The target is an acyl-CoA thioester hydrolase from Psychroflexus, or possibly one domain of it. The site spans a strand, a neighboring helix and nearby loops. The structures and binding effects described here all come from computation, not from experiment.

Target sequence: MKAKKFTYNYQITSTDLDELNHLNNIRSIELILDAAKQHWEQLASTKLKSEFAWFLVEHHIKYKSQGFLGDQLKLVTWVENTSAIKSVRIVEVYRDDTLLTTSTTTWCLVNQATKTLSKIPPEILSLFD

Starting minibinder: RRRRRVTVTVVYFENPLPPLIKALEKLARRSNAKSISLRPGPVEDGRFVFEIEVEYDDDYDDE

Predicted complex (target, then binder):
């Protein structure tokens, strides 16, 4: 299955560092989640964004290598698989050709008007293909 | 090896990230964490419980 990929670029600044002068792990999480959000916002219509919200159910992150001040990060993300009720997203964080961090997030869809979990409609499924 | 676990309770209709991030700041901000897992725990009275597990690099142990 060919998945639509999204690229998100970010340069590490001094405020992103921990006391060891590496990209702190929380900033990594924030960037990963922002990449996922931007991908959805690029693809989804205003109507879809008003009707639905994604609820984080599960997140697994592996930190493989460190980021440093001034590094130009490239985050690559895609939806890897989707069931009727859950969507699984991968985010990979790169400096040049070096993989720094991997993330797998699992999301459920919420109907904002009724505040109930929703099956993922075909209209949304097709956005990420 | 070195693992820490905590739970965070969130309400279904609220953004879970602020309380999750607050807990993670205390557990995993330093670059000595090897992995972080946020998994669903028991559902109680319309609340969603996250189990947070952080695995640390042995070389960065703060013992």
């Amino acid at each position: 299955m060919k998945a639509k990929k999204f690229t998100y670029n970010y340069q590490i600044t001094s405020t992103d560092l921990d006391e060891l002068n590496h990209l702190n792990n929380i900033r990594s999480i924030e960037l990963i989640l922002d990449a996922a959000k931007q991908h959805w916002e690029q693809l989804a219509s205003t109507k879809l964004k008003s009707e639905f919200a994604w609820f984080l159910v599960e997140h697994h992150i592996k930190y493989k290598s460190q980021g440093f001040l001034g590094d130009q990060l490239k985050l690559v993300t895609w939806v890897e698989n989707t069931s009727a009720i859950k969507s699984v997203r991968i985010v990979e964080v790169y400096r040049d050709d070096t993989l720094l961090t991997t993330s797998t997030t699992t999301w459920c869809l919420v109907n904002q008007a009724t505040k109930t979990l929703s099956k993922i409609p075909p209209e949304i499924l097709s956005l990420f293909d | 090896r070195r693992r820490r676990r905590v739970t965070v309770t969130v309400v279904y209709f609220e953004n879970p990230l602020p309380p999750l991030i607050k807990a993670l700041e205390k557990l995993a901000r330093r670059s000595n964490a090897k992995s972080i897992s946020l998994r669903p725990g028991p559902v109680e009275d319309g609340r969603f419980v996250f189990e947070i597990e952080v695995e640390y690099d042995d070389d960065y142990d703060d013992e």

The binder's second strand pairs with the target strand around H59, I61 and Y63, while its helix lies against target I26, L33 and F55. Each step makes changes to the binder and is compared with the parent sequence, the best design so far.

Up, down, or flat: binding after F13E/L24F/K34R?

Prediction: Sharply down. Binder loop residue F13 rests against target K115, helix residue L24 grazes target I26 and I29, and the backbone of strand residue K34 pairs with target Y63. The variant has no reliable modelled pose, so contacts cannot show which change is responsible.

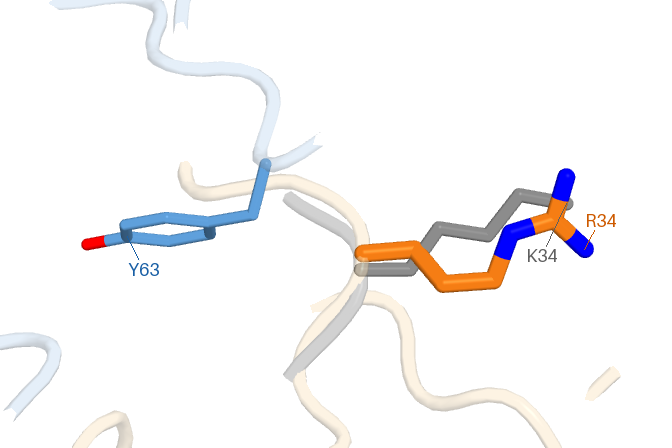
K34R near target Y63, with the old side chain gray, the new one orange and target residues blue. Here and below, any dashes link polar atoms that lie close in one sampled model; the description keeps to bonds found in a majority of the models.

I only have budget for variants that improve binding. Does E25R/L27A/R29K qualify?

Prediction: It doesn't; binding is about flat. In the binder helix, R25 adds a salt bridge to target E30, while position 27 has no lasting contact either way. In the following loop, K29 loses arginine's interactions, including a salt bridge to target E19. Gain and loss may cancel.

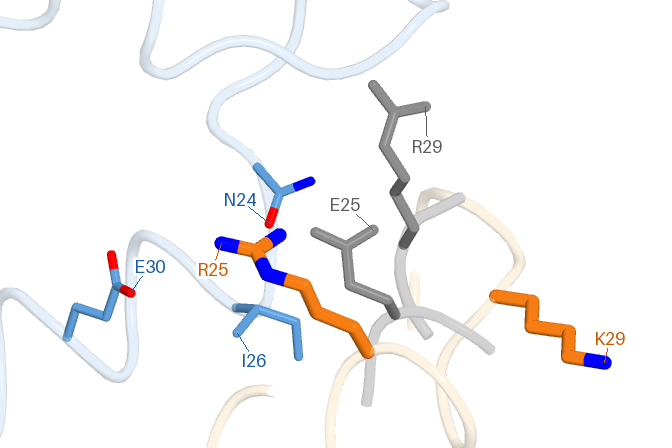
R29K and E25R near target N24, I26 and E30, with the old binder overlaid on the new pose.

What does F13P/R30K/L38M do to the strength of the complex?

Prediction: Strengthens it. Binder P13 still touches target K115, and M38 keeps the strand pairing and packing with target H59. K30 retains a backbone hydrogen bond to target N25, although salt bridges to target E19 disappear. Binder Y12 gains contact with target F55, V110 and the K115 backbone, perhaps because proline stiffens its loop. No change can be credited alone, and all three enter the parent sequence.

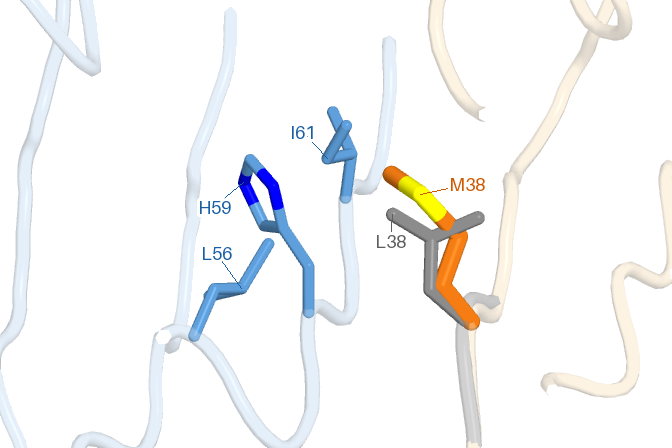
L38M beside target L56, H59 and I61.

Is binding up, down, or flat after E14L/L17T/K30G?

Prediction: Far down. Binder helix residue L17 sits against target L33 and L56, which the smaller, polar threonine hardly reaches. In the loops, position 14 still only skims target F55, and G30 keeps the backbone bond to target N25. Lost hydrophobic packing at 17 is the likeliest cause.

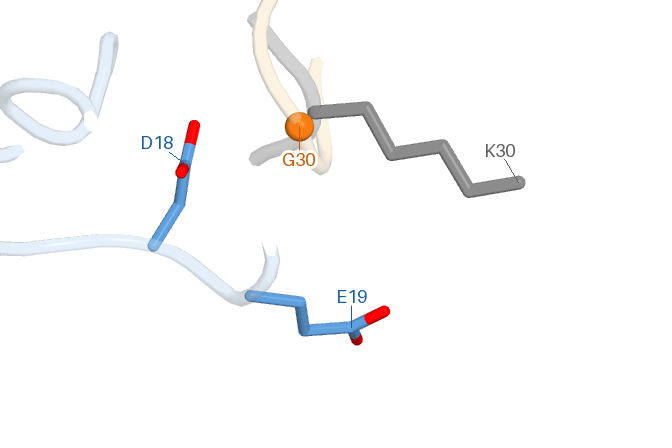
K30G near target D18 and E19.

If only variants that improve binding are funded, does P13Y/I21F/A28Q qualify?

Prediction: It doesn't; binding falls steeply. Binder F21 extends its contact from target I26 to I29 and E30, and Q28 hydrogen-bonds to target N25. However, Y13 scarcely reaches target K115, and binder Y12 loses V110 and K115. Loosening this loop may outweigh the additions.

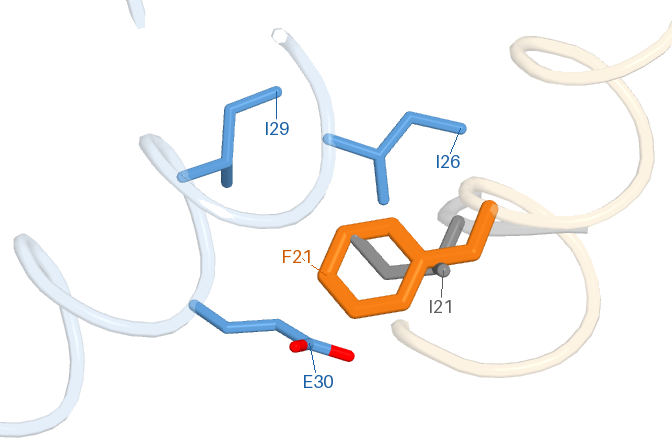
I21F beside target I26, I29 and E30.

How does I21L/S31N/A33D affect the strength of the complex?

Prediction: Weakens it. Binder loop residue S31 hydrogen-bonds to target D18, H22 and Q66; asparagine keeps only D18 as a partner and leans against target L20. L21 adds contact with target I29, and D33 engages target N25 and Y63. With these gains and losses mixed, the cause is unclear.

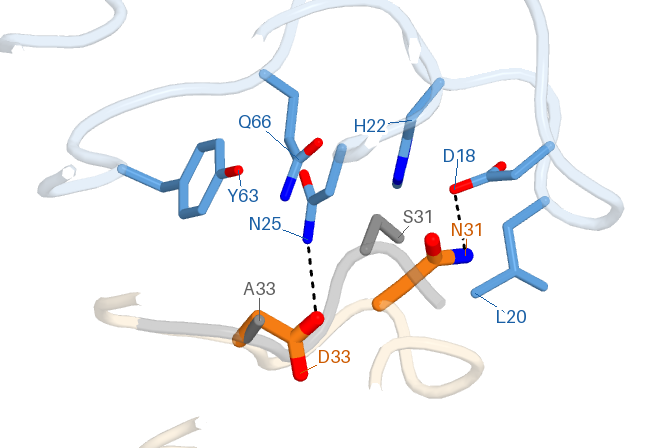
S31N and A33D among target D18, L20, H22, N25, Y63 and Q66.

Up, down, or flat: binding after S37T/P40A/F48V?

Prediction: Up. Proline has no backbone NH to donate, and binder A40 now forms a backbone hydrogen bond with target V57, extending the strand pairing. T37, whose branched side chain suits strands, keeps the hydrogen bond to target H60 and adds packing. V48 largely withdraws from target F55, which binder F50 now touches. Better pairing plausibly explains the gain, though the changes are not tested separately. All three join the parent sequence.

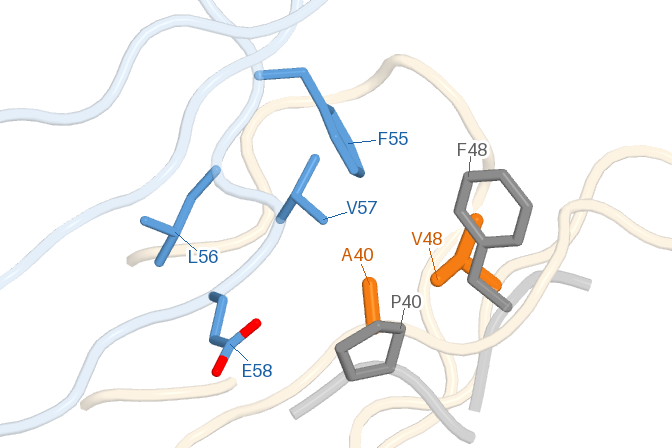
P40A and F48V beside target F55, L56, V57 and E58.

My budget covers only improved binders. Does E25W/K34E/E63Q qualify?

Prediction: It doesn't; binding stays about level. Binder W25 spreads from target I26 onto N24 and R27 and hydrogen-bonds to E30, but the following binder loop loses backbone bonds to target N25, possibly offsetting this. E34 pairs with target Y63 as lysine does, since backbone bonding needs no particular charge. The binder's last residue stays clear of the interface.

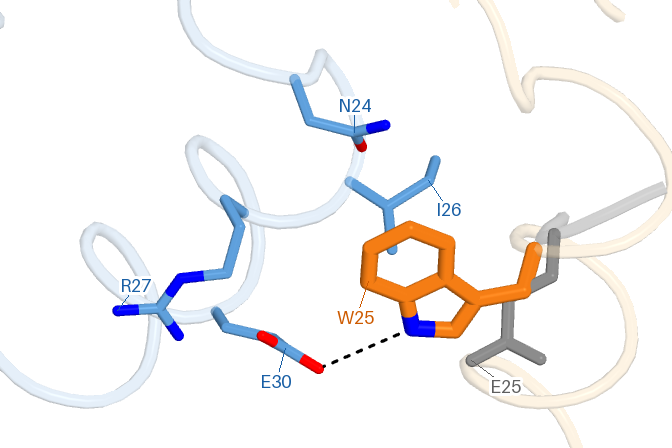
E25W beside target N24, I26, R27 and E30.

What does P16I/K34N/R39Y do to the strength of the complex?

Prediction: Weakens it. Binder R39 forms a salt bridge with target E58 across the paired strands; neutral tyrosine keeps only the packing, a plausible cost. N34 preserves the backbone bond to target Y63, and helix residue I16 touches target L56 as well as F55.

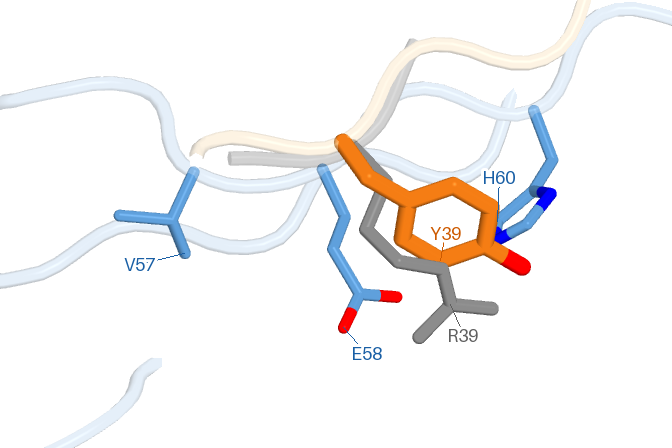
R39Y beside target V57, E58 and H60.

Does binding go up, down, or stay flat after M38V/R39H/V48Y?

Prediction: Down, by a lot. Binder H39 loses the salt bridge and hardly reaches target E58, again suggesting that a long, positive side chain belongs here. V38 keeps its contacts with target H59. Y48, on the third strand, meets target F55, but binder P13 loses target V110, so the larger ring might disturb the fit.

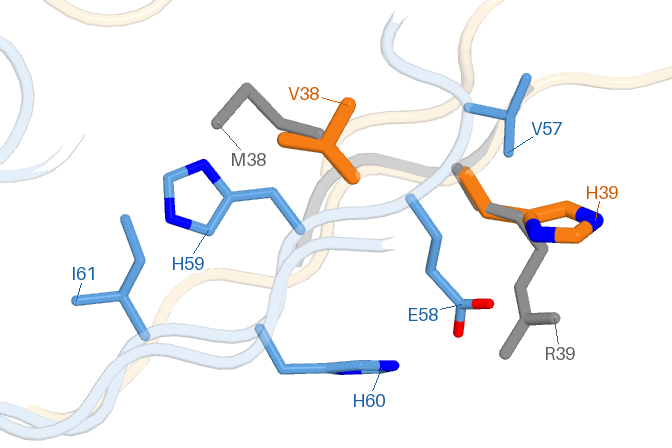
M38V and R39H along target V57 to I61.

I can only pay for better binding. Does E14D/A33E/M38T qualify?

Prediction: It doesn't; binding is roughly unchanged. Binder D14 remains peripheral to target F55, and E33 adds a hydrogen bond to target N25 while others to that residue lapse. T38 loses packing with target H59 but keeps the backbone bond, which may matter more.

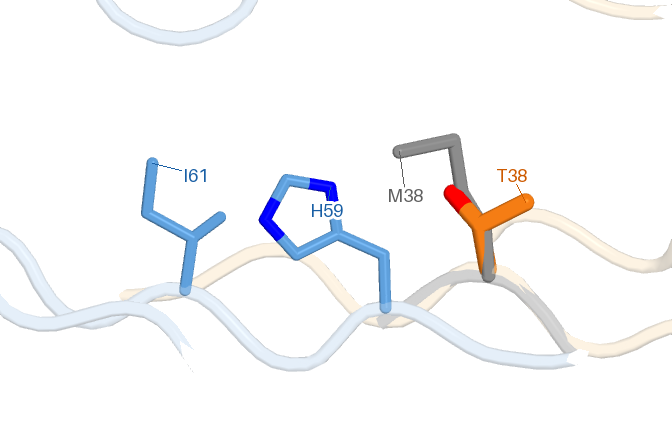
M38T beside target H59 and I61.

What happens to the strength of the complex with E14V/A28Q/S31N?

Prediction: Nothing notable. Binder V14 only brushes target F55, and Q28 trades a backbone bond to target N25 for packing. N31 loses target H22 and Q66 but hydrogen-bonds to D18, L23 and N25, apparently a workable alternative. A28Q and S31N both appear in earlier, weaker variants, so their effects there may depend on the accompanying changes.

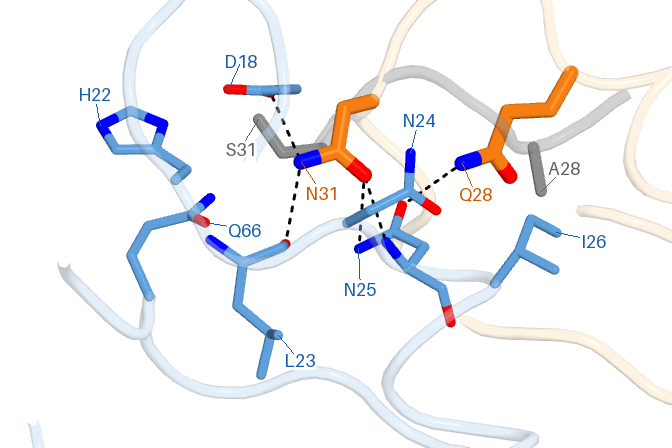
S31N and A28Q near target D18, H22, L23, N24, N25, I26 and Q66.

Up, down, or flat: binding after L24I/I36F/Y60T?

Prediction: Down. Binder strand residue I36 nestles against target I61 and Y63. Phenylalanine keeps these and reaches target I29, but binder S31 loses its bonds to target D18, so the ring may push the neighboring loop aside. I24 settles against target I26, while T60 gives up a faint contact with target L20.

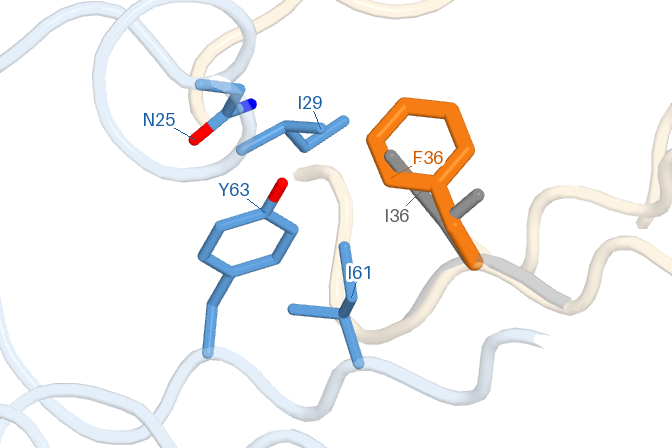
I36F among target N25, I29, I61 and Y63.

With a budget only for improvements, does L24F/K30E/I36E qualify?

Prediction: It doesn't; binding drops heavily. Binder E36 hydrogen-bonds to target Y63 but loses packing with I61, putting charge in a hydrophobic spot. E30 loses its contact with the like-charged target E19 and its bond to N25. Both could hurt. F24 gains packing with target I26 and I29, yet this is its second appearance in a much weaker variant.

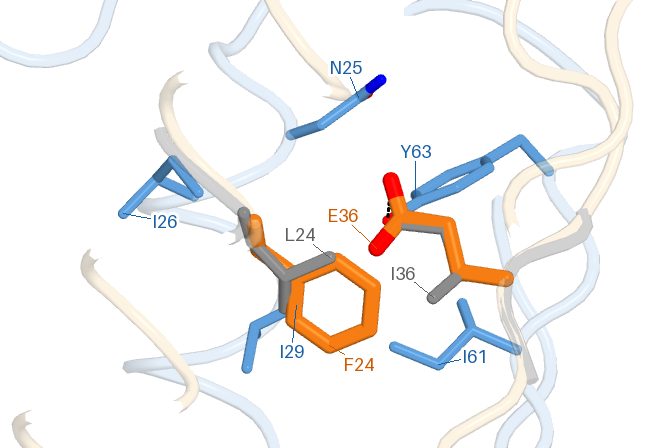
I36E and L24F among target N25, I26, I29, I61 and Y63.

What does A33N/I36Q/F50L do to the strength of the complex?

Prediction: Weakens it. Binder F50, on the third strand, covers target F55 and L56, and leucine holds neither. Q36 touches target I29 and I61 and hydrogen-bonds to Y63, but brings a polar group into nonpolar surroundings. Either could outweigh the new hydrogen bond from binder N33 to target N25.

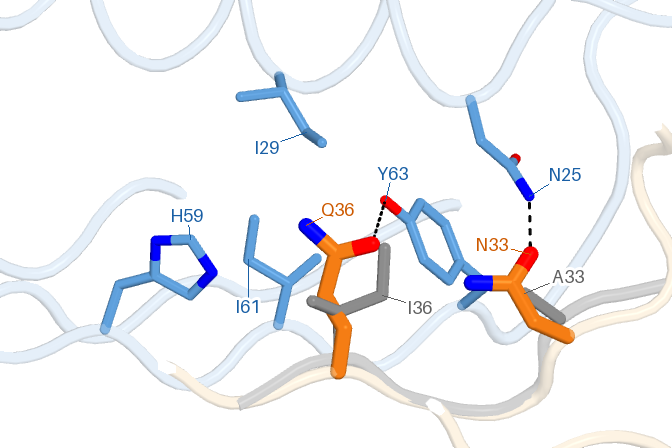
I36Q and A33N near target N25, I29, H59, I61 and Y63.

Is binding up, down, or flat after L24Y/A28G/K30G?

Prediction: About flat. The binder's new glycines lose their backbone bonds to target N25, and G30 also loses target E19. Y24 supplies its own hydrogen bond to target N25 and lies against I26, perhaps compensating. K30G is tolerated here, which supports suspecting L17T in the earlier step they share.

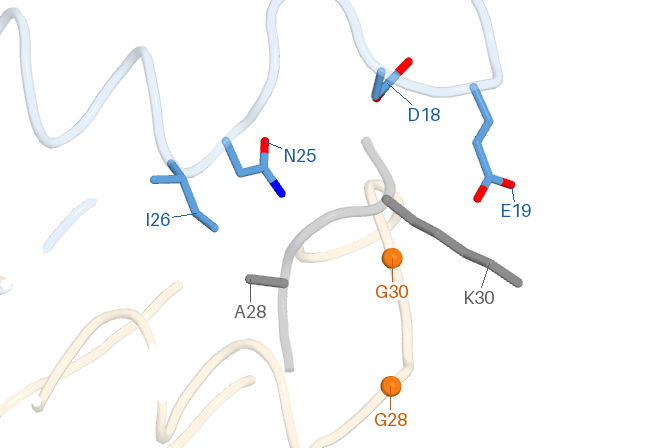
K30G and A28G near target D18, E19, N25 and I26.

I only have budget for variants that improve binding. Does L20M/I21Q/M38L qualify?

Prediction: It doesn't; binding holds about steady. Binder M20 loses a marginal contact with target L56. Q21 gives up target I29, which binder L17 picks up while leaving L33. L38 restores the starting residue with the same target H59 contacts, suggesting that methionine contributes little to the earlier gain.

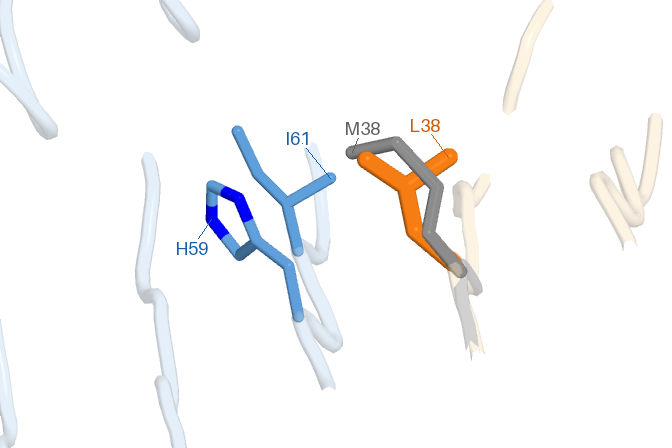
M38L beside target H59 and I61.

How does P16K/L17W/V48Y affect the strength of the complex?

Prediction: Weakens it greatly. Binder K16 loses proline's packing with target F55. The bulky W17 touches target L33 and L56, and Y48 meets F55, but binder P13 comes away from target V110 and K115. Crowding is a possible explanation, although no change is isolated.

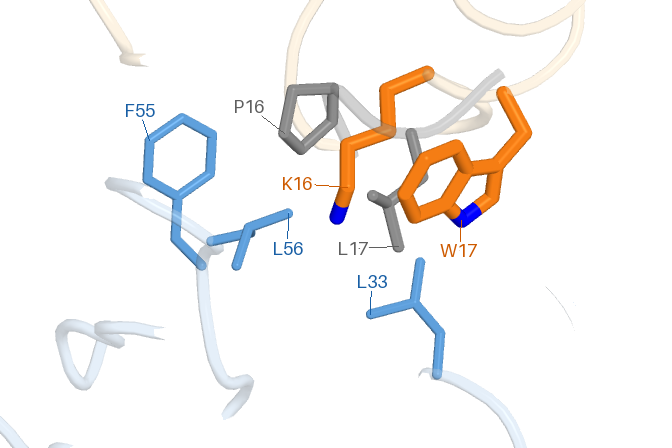
L17W and P16K near target L33, F55 and L56.

The best design overall carries F13P/R30K/L38M and S37T/P40A/F48V. It is predicted to bind far better than the start, with a confidently modelled interface.

Final sequence: RRRRRVTVTVVYPENPLPPLIKALEKLARKSNAKSITMRAGPVEDGRVVFEIEVEYDDDYDDE

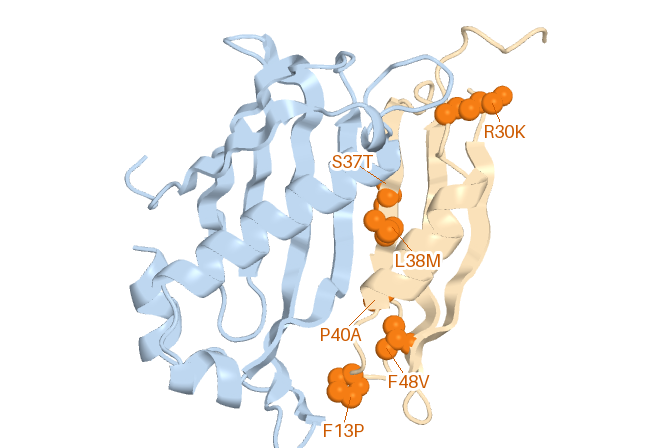
The final complex, with the target pale blue, the binder pale orange and side chains that differ from the start as orange spheres.

Because the changes come in groups, preferences at single positions are inferences. The predictions favor a binder strand whose positions 34, 36, 38 and 40 pair with target Y63, I61, H59 and V57, with alanine rather than proline at 40. Along it, they favor isoleucine at 36 against target I61 and Y63, threonine at 37 for H60, and arginine at 39 for E58. Position 38 accepts methionine, leucine or threonine.

Around target L33, F55 and L56, they favor moderate hydrophobic bulk: binder P16, L17 and F50, with a small valine at 48. Binder P13 suits target V110 and K115. The binder loop facing target D18, H22 and N25 offers hydrogen bonds, notably through S31, but tolerates some rearrangement.

The predictions argue against aromatic or polar replacements at binder position 36, losing the positive charge at 39, threonine or tryptophan at 17, replacing P16, phenylalanine at 24 and tyrosine at 48. Extra contacts from larger side chains often bring no predicted benefit when existing ones are lost.